The starting design is a 78-residue minibinder that lays its first two helices against the target, a DUF2513 domain-containing protein from Bacilli. All structures and binding outcomes here are computed predictions, not laboratory measurements.

Target sequence: MITIGESFELFLETLKHSNPNVLTLSDELIEYYLLEGFAIEAPAYLSKFTLDRLSNEGIIDKEILGESKRLQSVYFLIDQMKVWDSPSIKKSSEWKEVFSLSDKICELVHKKWTDEEIEYLKTL

Starting design: MSLLVKAAAVFLEMPDPEFFIERLERYLERRRERARRRGDPPFDPSAVLAVLEILRRYPESDPDDREELRRKLRELED

Predicted structure:
């Protein structure tokens, strides 16, 4: 069974792998972080199970929760589309929404918690 | 491997893993397509297929069999 701290750490890893800074990398690395990272992480670490767990413990507030649910919804859309290659990732409006939401959620987390508090929460 | 096993462990705690099973099947196809497109060796599906088997059997298993499936999942990390 994964801990609440591991749930939070993996939630943050999911956002890291779908951060808009990923677009500055080579095509190979873009596909690596999204195909091997986000594709597996989003259905697990943005799931209702994970988000409710983090919300019930007060680790994410209602605004973070709402944006995260929206990100999971966009994931559902792109999962059914043929947009999982570097050219599509760079130009798809759905992928643009993923990057924008991931960036916003990270911003909200860092408004709520200091870096030191985040590292402590990962240990729980 | 570690990423896949940890994600699967989350879905074993959910009442219906079918959503994740579908995502893993799509992931496997995307990895095969990427390898083909790049001229790489074919993607080895062994770990993904092992996790898929565990996820499919778990809901239909009794508690003793479920504990064995959880053990098998942990062993894939090694």
């Amino acid at each position: 069974m994964i801990t609440i701290g591991e749930s939070f750490e993996l939630f943050l890893e999911t956002l890291k792998h779908s951060n808009p800074n990923v677009l500055t990398l080579s095509d190979e690395l873009i596909e690596y972080y999204l195909l091997e990272g986000f594709a597996i992480e989003a259905p697990a670490y943005l799931s209702k199970f994970t988000l409710d767990r983090l919300s019930n413990e007060g680790i994410i507030d209602k605004e973070i929760l709402g944006e995260s649910k929206r990100l999971q919804s966009v994931y559902f859309l792109i999962d059914q589309m043929k947009v999982w290659d570097s050219p599509s990732i760079k130009k798809s409006s759905e992928w643009k929404e993923v990057f924008s939401l991931s960036d916003k959620i990270c911003e909200l987390v860092h408004k709520k918690w200091t870096d030191e508090e985040i590292e402590y929460l990962k240990t729980l | 491997m570690s990423l896949l096993v940890k994600a699967a462990a989350v879905f074993l705690e959910m009442p219906d893993p079918e959503f994740f099973i579908e995502r893993l099947e799509r992931y496997l196809e995307r990895r095969r397509e990427r390898a083909r497109r790049r001229g790489d060796p074919p993607f080895d599906p062994s770990a993904v297929l092992a996790v898929l088997e565990i996820l499919r059997r778990y809901p239909e298993s009794d508690p003793d069999d479920r504990e064995e499936l959880r053990r098998k999942l942990r062993e894939l990390e090694d």

Target residues are always labelled as such, and all others belong to the binder. Helix 1 makes a largely nonpolar contact: Val10, Phe11 and the nearby loop residue Met14 cover target Pro43, Ala44, Tyr45 and Phe49, while the backbone of Ala7 hydrogen-bonds to target Tyr45. Helix 2 presents a row of arginines to an acidic surface. Arg23, Arg26 and Arg30 form salt bridges with target Asp79, and Arg31, Arg34 and Arg37 share target Glu31 and Glu36.

The first candidate is p.Arg23Lys/p.Tyr27His, and its predicted recognition of the target is about equal to that of the starting design. Lys23 keeps the salt bridge to target Asp79 but loses target Tyr75. His27 stays against target Ile40 and trades packing on target Leu35 for a hydrogen bond to that residue's backbone. Keeping a positive charge and a ring seems to preserve the essentials. Neither mutation is carried forward.

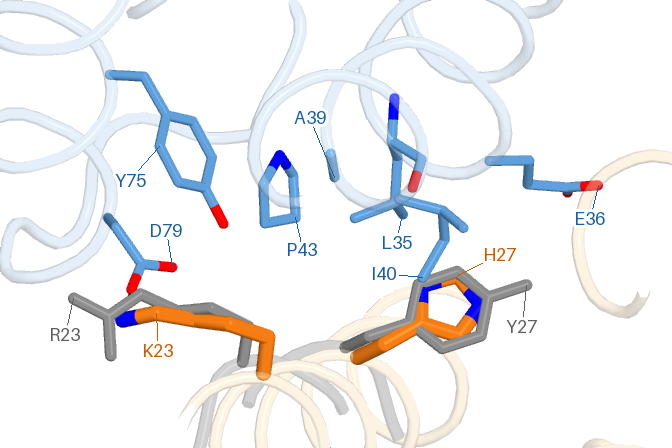
The p.Arg23Lys/p.Tyr27His sites beside target Leu35, Ile40, Pro43 and Asp79, with old side chains gray, new ones orange and target residues blue. Only one of the repeated predictions is pictured each time, with dashes for its possible hydrogen bonds; the text goes by what most predictions agree on, which may be fewer bonds.

According to the structural model, p.Glu13Phe/p.Arg23Lys/p.Arg37His decreases binding. In helix 1, Phe13 still touches target Met1 but no longer meets target Phe49. In helix 2, the mostly neutral His37 gives up the salt bridge to target Glu31. Lys23 behaves as before, so suspicion falls on the other two mutations, although neither is tested alone.

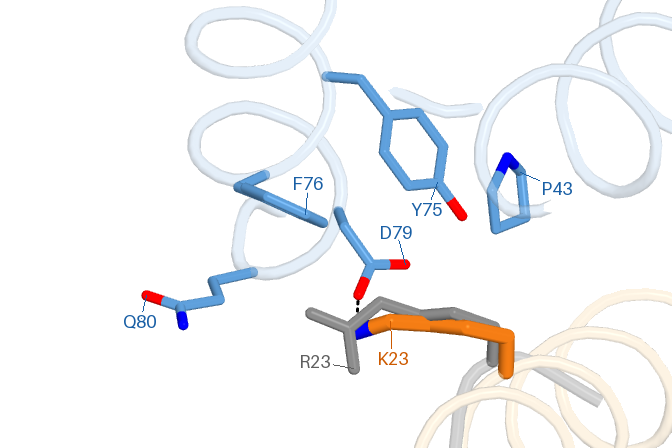
The p.Arg23Lys site with target Pro43, Tyr75, Phe76 and Asp79.

For p.Leu3Ala/p.Arg30Val, the predicted consequence for complex formation is a loss. In the starting design, Leu3 rests on target Glu41, while Arg30 lies along target Leu35 and Trp84 and holds both the side chain and backbone of target Asp79. The shorter replacements probably cannot reach as far, but the model cannot place this binder reliably, so its contacts are unknown.

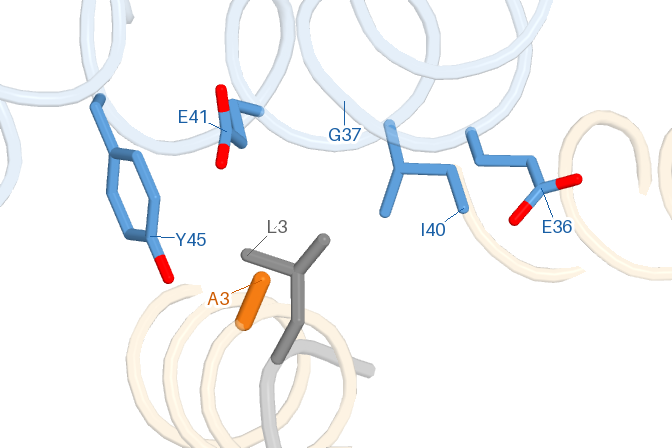
The p.Leu3Ala site with target Ile40, Glu41 and Tyr45.

In the p.Lys6Asn/p.Phe19Gln/p.Arg23His variant, predicted recognition improves over the starting design. Position 6 leaves target Leu10 and hydrogen-bonds through its backbone to target Tyr45. In helix 2, Gln19 keeps target Phe76 but releases target Pro43, while His23 picks up target Phe76 and replaces the salt bridge to target Asp79 with a hydrogen bond. Helix 1 may be better seated, though the credit cannot be divided. All three mutations are carried forward in the best design so far.

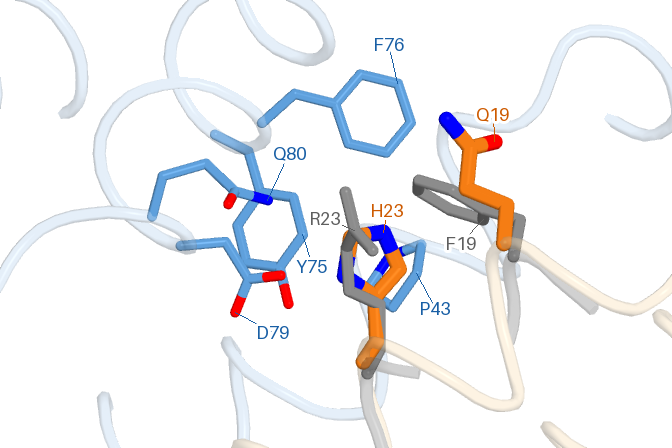
The p.Phe19Gln/p.Arg23His sites with target Pro43, Phe76 and Asp79.

The model predicts that p.Phe11Lys/p.Arg34Lys decreases binding relative to that new design. Lys11 stays on target Ala44 and hydrogen-bonds to the backbone of target Pro43, but it puts a charge where a ring covered nonpolar surface, which is probably costly. Lys34 keeps the salt bridge to target Glu36 and loses the arginine's links to target Glu28 and Glu31.

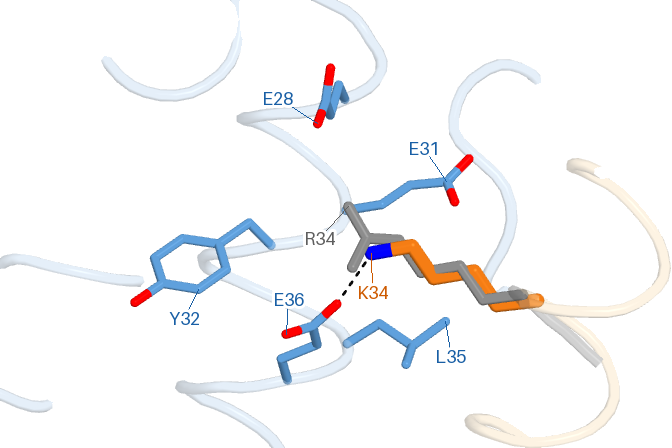
The p.Arg34Lys site with target Glu28, Glu31, Leu35 and Glu36.

Next, p.Glu33Ile/p.Arg38Leu makes essentially no difference to computed complex formation. Both sites lie in helix 2, where Glu33 only grazes target Lys82 and Arg38 forms a salt bridge with target Glu28. Neither replacement holds a lasting contact, which suggests that this outlying charge pair contributes little. The best design so far stands.

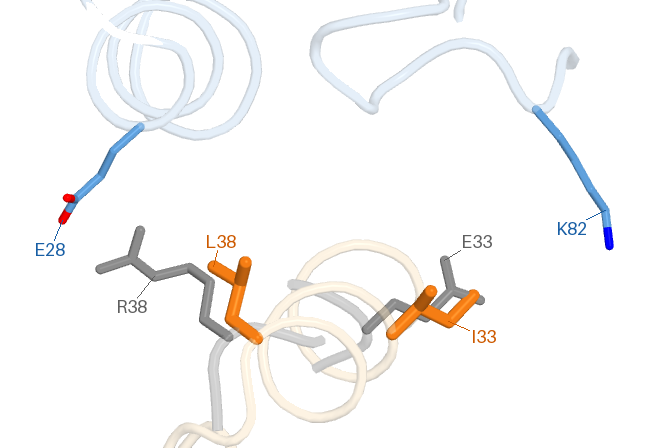
The p.Glu33Ile/p.Arg38Leu sites with target Glu28 and Lys82.

In the p.Leu3Ala/p.Arg30Tyr variant, predicted recognition is far poorer than in the best design so far. No dependable arrangement of the complex emerges, so only the old contacts offer clues. Tyrosine has bulk to offer target Leu35 and Trp84 but no positive charge for target Asp79, and alanine again removes most of the side chain that met target Glu41.

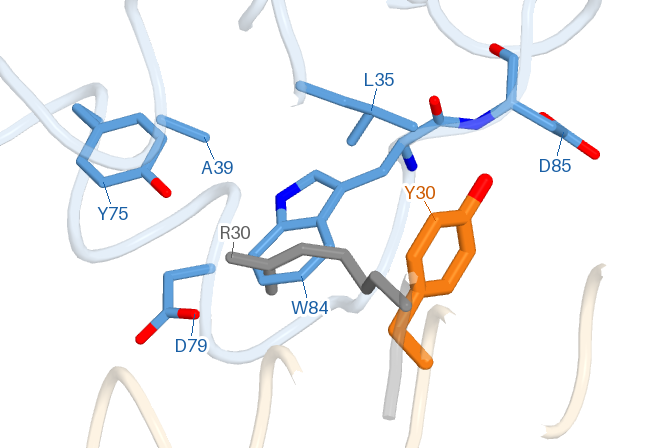
The p.Arg30Tyr site with target Leu35, Asp79 and Trp84.

According to the model, p.Arg30Met/p.Arg31Tyr sharply decreases binding. The original arginines both touch target Leu35 and pair with target Asp79 and Glu36, respectively. The variant's position on the target is uncertain, but a reasonable inference is that neutral side chains cannot replace these charges in the middle of an acidic surface.

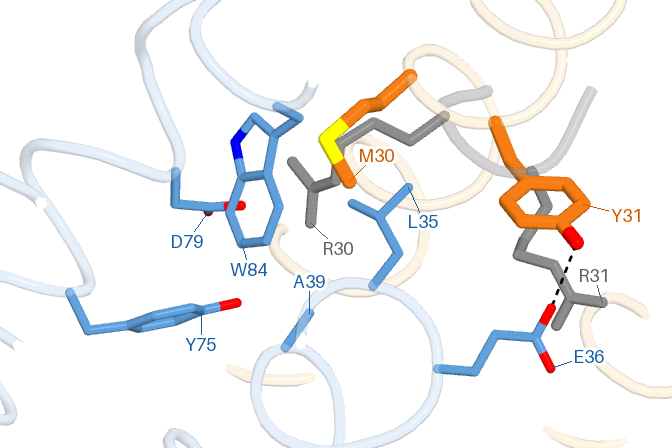
The p.Arg30Met/p.Arg31Tyr sites with target Leu35, Glu36, Asp79 and Trp84.

With p.Arg30Lys/p.Arg34Trp, the computed effect on complex formation is a loss. Lys30 reproduces much of the arginine's role, including the salt bridge to target Asp79. Trp34 spreads over target Glu31, Tyr32, Leu35 and Glu36 and hydrogen-bonds to the first of these, but the salt bridges at this position disappear. Broader packing may not repay the lost charge, or lysine may be an imperfect stand-in at position 30.

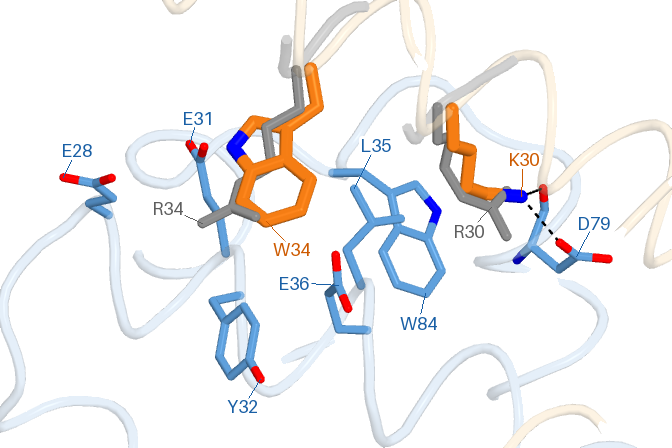
The p.Arg30Lys/p.Arg34Trp sites with target Glu31, Tyr32, Leu35, Glu36 and Asp79.

In the p.Glu13Met/p.His23Asn/p.Arg34Ile candidate, modelled recognition is poorer than in the best design so far. Met13 touches target Met1 and Phe49 just as glutamate does. Asn23 shifts from target Phe76 to target Tyr75 and loses the hydrogen bond to target Asp79, while Ile34 retains only target Leu35. The missing polar contacts along helix 2 are the likelier cause.

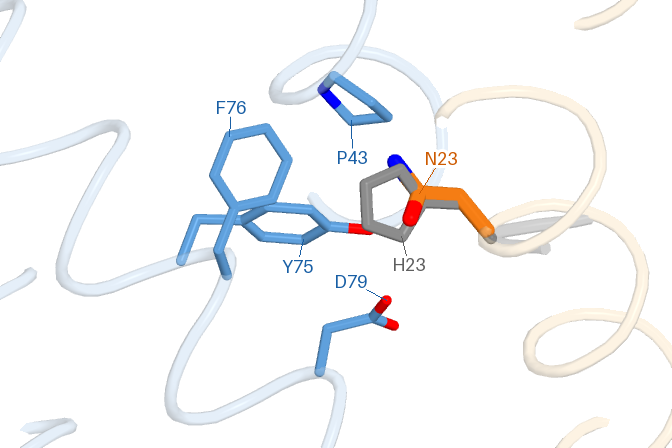
The p.His23Asn site with target Pro43, Tyr75, Phe76 and Asp79.

The model predicts that p.Ala7Gly/p.Arg30Tyr greatly decreases binding, and it finds no trustworthy placement for the binder. Tyrosine again removes a charge facing target Asp79, this time with Leu3 intact. Glycine, which favors helices much less than alanine, may also loosen the stretch of backbone that bonds to target Tyr45.

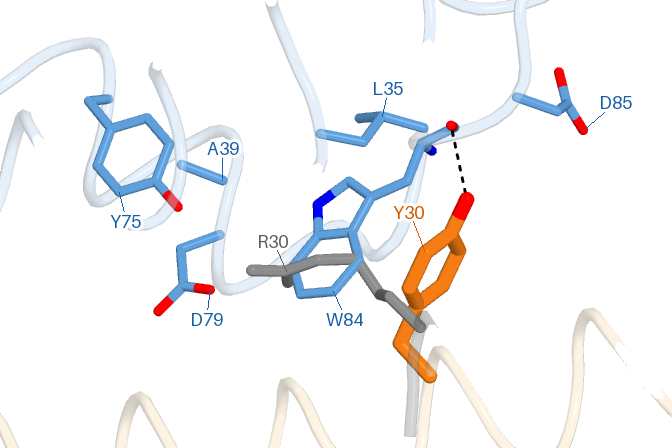
The p.Arg30Tyr site among target Leu35, Tyr75, Asp79 and Trp84.

For p.His23Lys/p.Leu28Ile, the predicted consequence for complex formation is a gain. Lys23 restores a salt bridge to target Asp79, keeps target Pro43 and Phe76, and adds target Tyr75. A hydrocarbon stem with a charged tip plausibly suits these rings beside an acid. Position 28 in helix 2 has no stable target contact before or after, so any contribution is probably indirect. Arg34 meanwhile lets go of target Glu28 and Glu31 but keeps target Glu36. Both mutations join the best design so far.

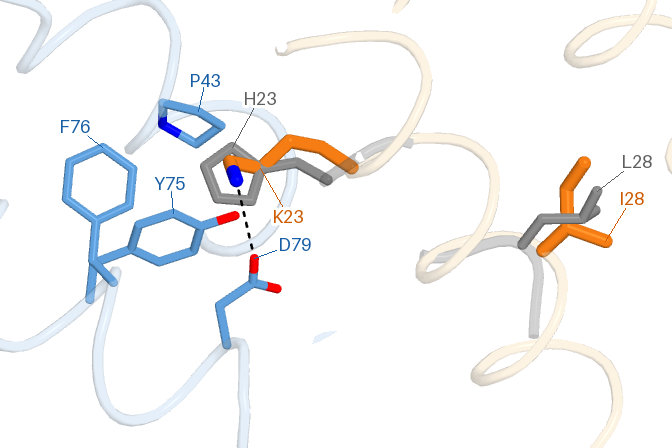
The p.His23Lys/p.Leu28Ile sites with target Pro43, Tyr75, Phe76 and Asp79.

In the p.Tyr27His/p.Asp78Asn variant, predicted recognition improves over the best design so far. His27 touches target Leu35, Glu36 and Ile40, as tyrosine did, and the binder's terminal residue 78 stays out of the interface. Elsewhere, Arg37 gains target Asp85 and Lys23 loses target Tyr75. These contacts do not clearly explain the gain. Both mutations are carried forward.

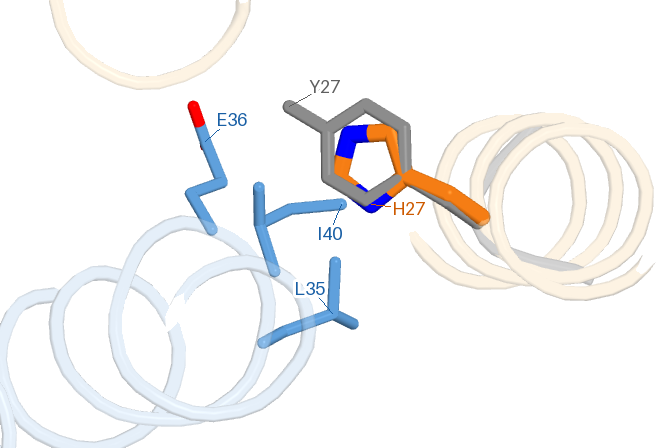
The p.Tyr27His site with target Leu35, Glu36 and Ile40.

According to the model, p.Ser2Arg/p.Glu75Ala leaves binding essentially unaffected. Neither position 2 in helix 1 nor position 75 in helix 4 engages the target, before or after. Making the binder more positive away from the interface appears to achieve little, and the mutations are not kept.

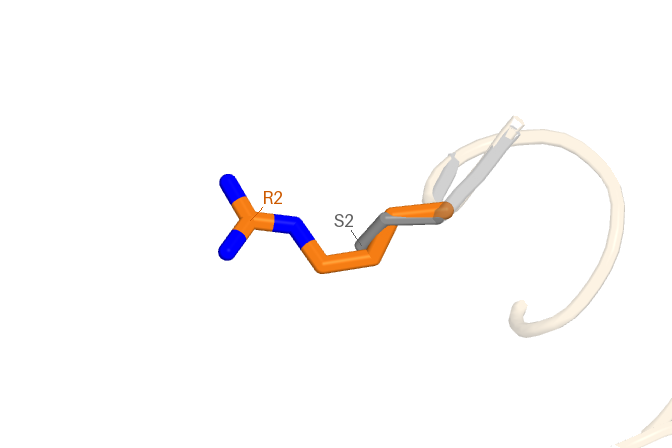
The p.Ser2Arg site, with no target residue near enough to be drawn.

With p.Val10Leu/p.Arg34Ile, the computed effect on complex formation is a large loss. Leu10 keeps the valine's partners and adds target Ile2, yet Leu3 loses target Ile40 and Glu41, and Glu13 loses target Phe49. The larger side chain may be nudging helix 1 out of place. Ile34 also exchanges the salt bridge to target Glu36 for contact with target Leu35, so either mutation could be responsible.

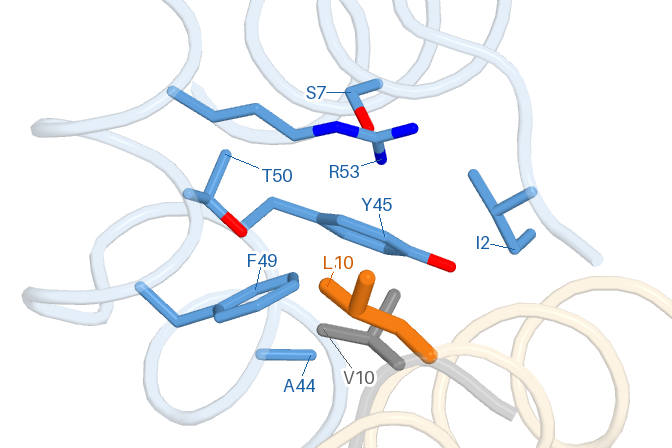
The p.Val10Leu site with target Ile2, Ala44, Tyr45 and Phe49.

In the p.Arg30Val/p.Arg31Lys candidate, predicted recognition is far poorer than in the best design so far. Val30 reaches only target Leu35, giving up target Trp84 and both the salt bridge and hydrogen bond to target Asp79. Lys31 loses target Leu35 but preserves the salt bridge to target Glu36. Position 30 therefore looks like the main source of the damage.

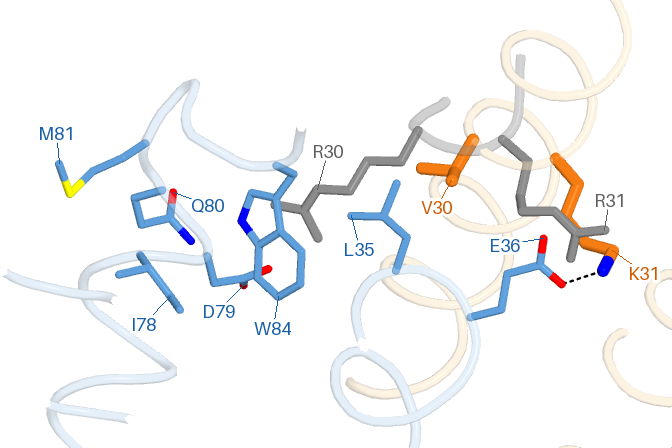
The p.Arg30Val/p.Arg31Lys sites with target Leu35, Glu36, Asp79 and Trp84.

The model predicts that p.Asn6Leu/p.Ala7Gly sharply decreases binding. Leu6 touches target Leu10, as the original lysine did, and its backbone no longer bonds to target Tyr45. Gly7 keeps its own backbone bond to that tyrosine, and Leu3 gains one while losing target Ile40. These modest shifts hardly explain so large a drop, though glycine may be destabilizing helix 1.

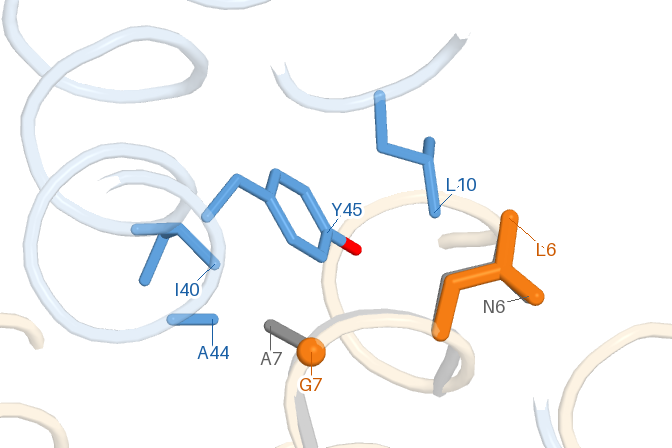
The p.Asn6Leu/p.Ala7Gly sites with target Leu10, Ile40, Ala44 and Tyr45.

The best design overall differs from the start by p.Lys6Asn/p.Phe19Gln/p.Arg23Lys/p.Tyr27His/p.Leu28Ile/p.Asp78Asn. Its predicted binding is far better than that of the starting design, and its interface is modelled with confidence.

Final design: MSLLVNAAAVFLEMPDPEQFIEKLERHIERRRERARRRGDPPFDPSAVLAVLEILRRYPESDPDDREELRRKLRELEN

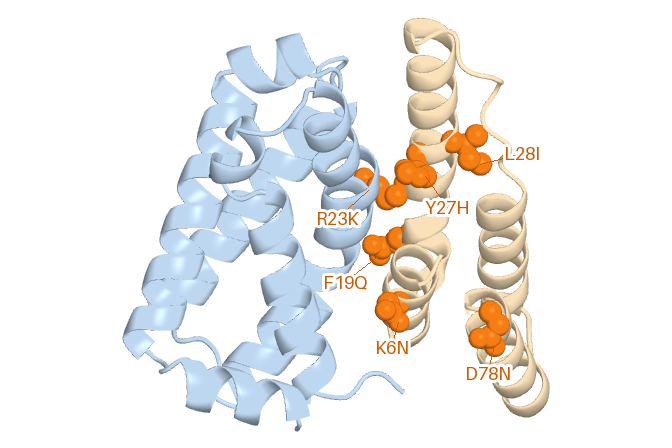
The whole final complex, with the target pale blue, the binder pale orange and the side chains that differ from the start as orange spheres.

The predictions favor a binder that meets this target with one closely fitted, largely nonpolar helix and one positively charged helix. Because every candidate combines mutations, the preferences at single positions remain inferences. Along helix 1, they favor Asn6 and Ala7, whose backbones bond to target Tyr45, and Leu3 against target Ile40 and Glu41. A compact Val10 and an aromatic Phe11, followed by Met14, cover the target patch of Pro43, Ala44, Tyr45 and Phe49.

On helix 2, the strongest preference is for Arg30, whose length and charge serve target Leu35, Trp84 and Asp79 together. Every candidate that replaces it is predicted to bind less well, even with lysine. Around it, the predictions favor Lys23 and Arg26 facing target Asp79, a ring such as His27 over target Leu35 and Ile40, and Arg31 and Arg34 paired with target Glu36. They argue against removing these central positive charges, shortening Leu3, placing glycine at position 7, enlarging Val10 or putting a charge in place of Phe11.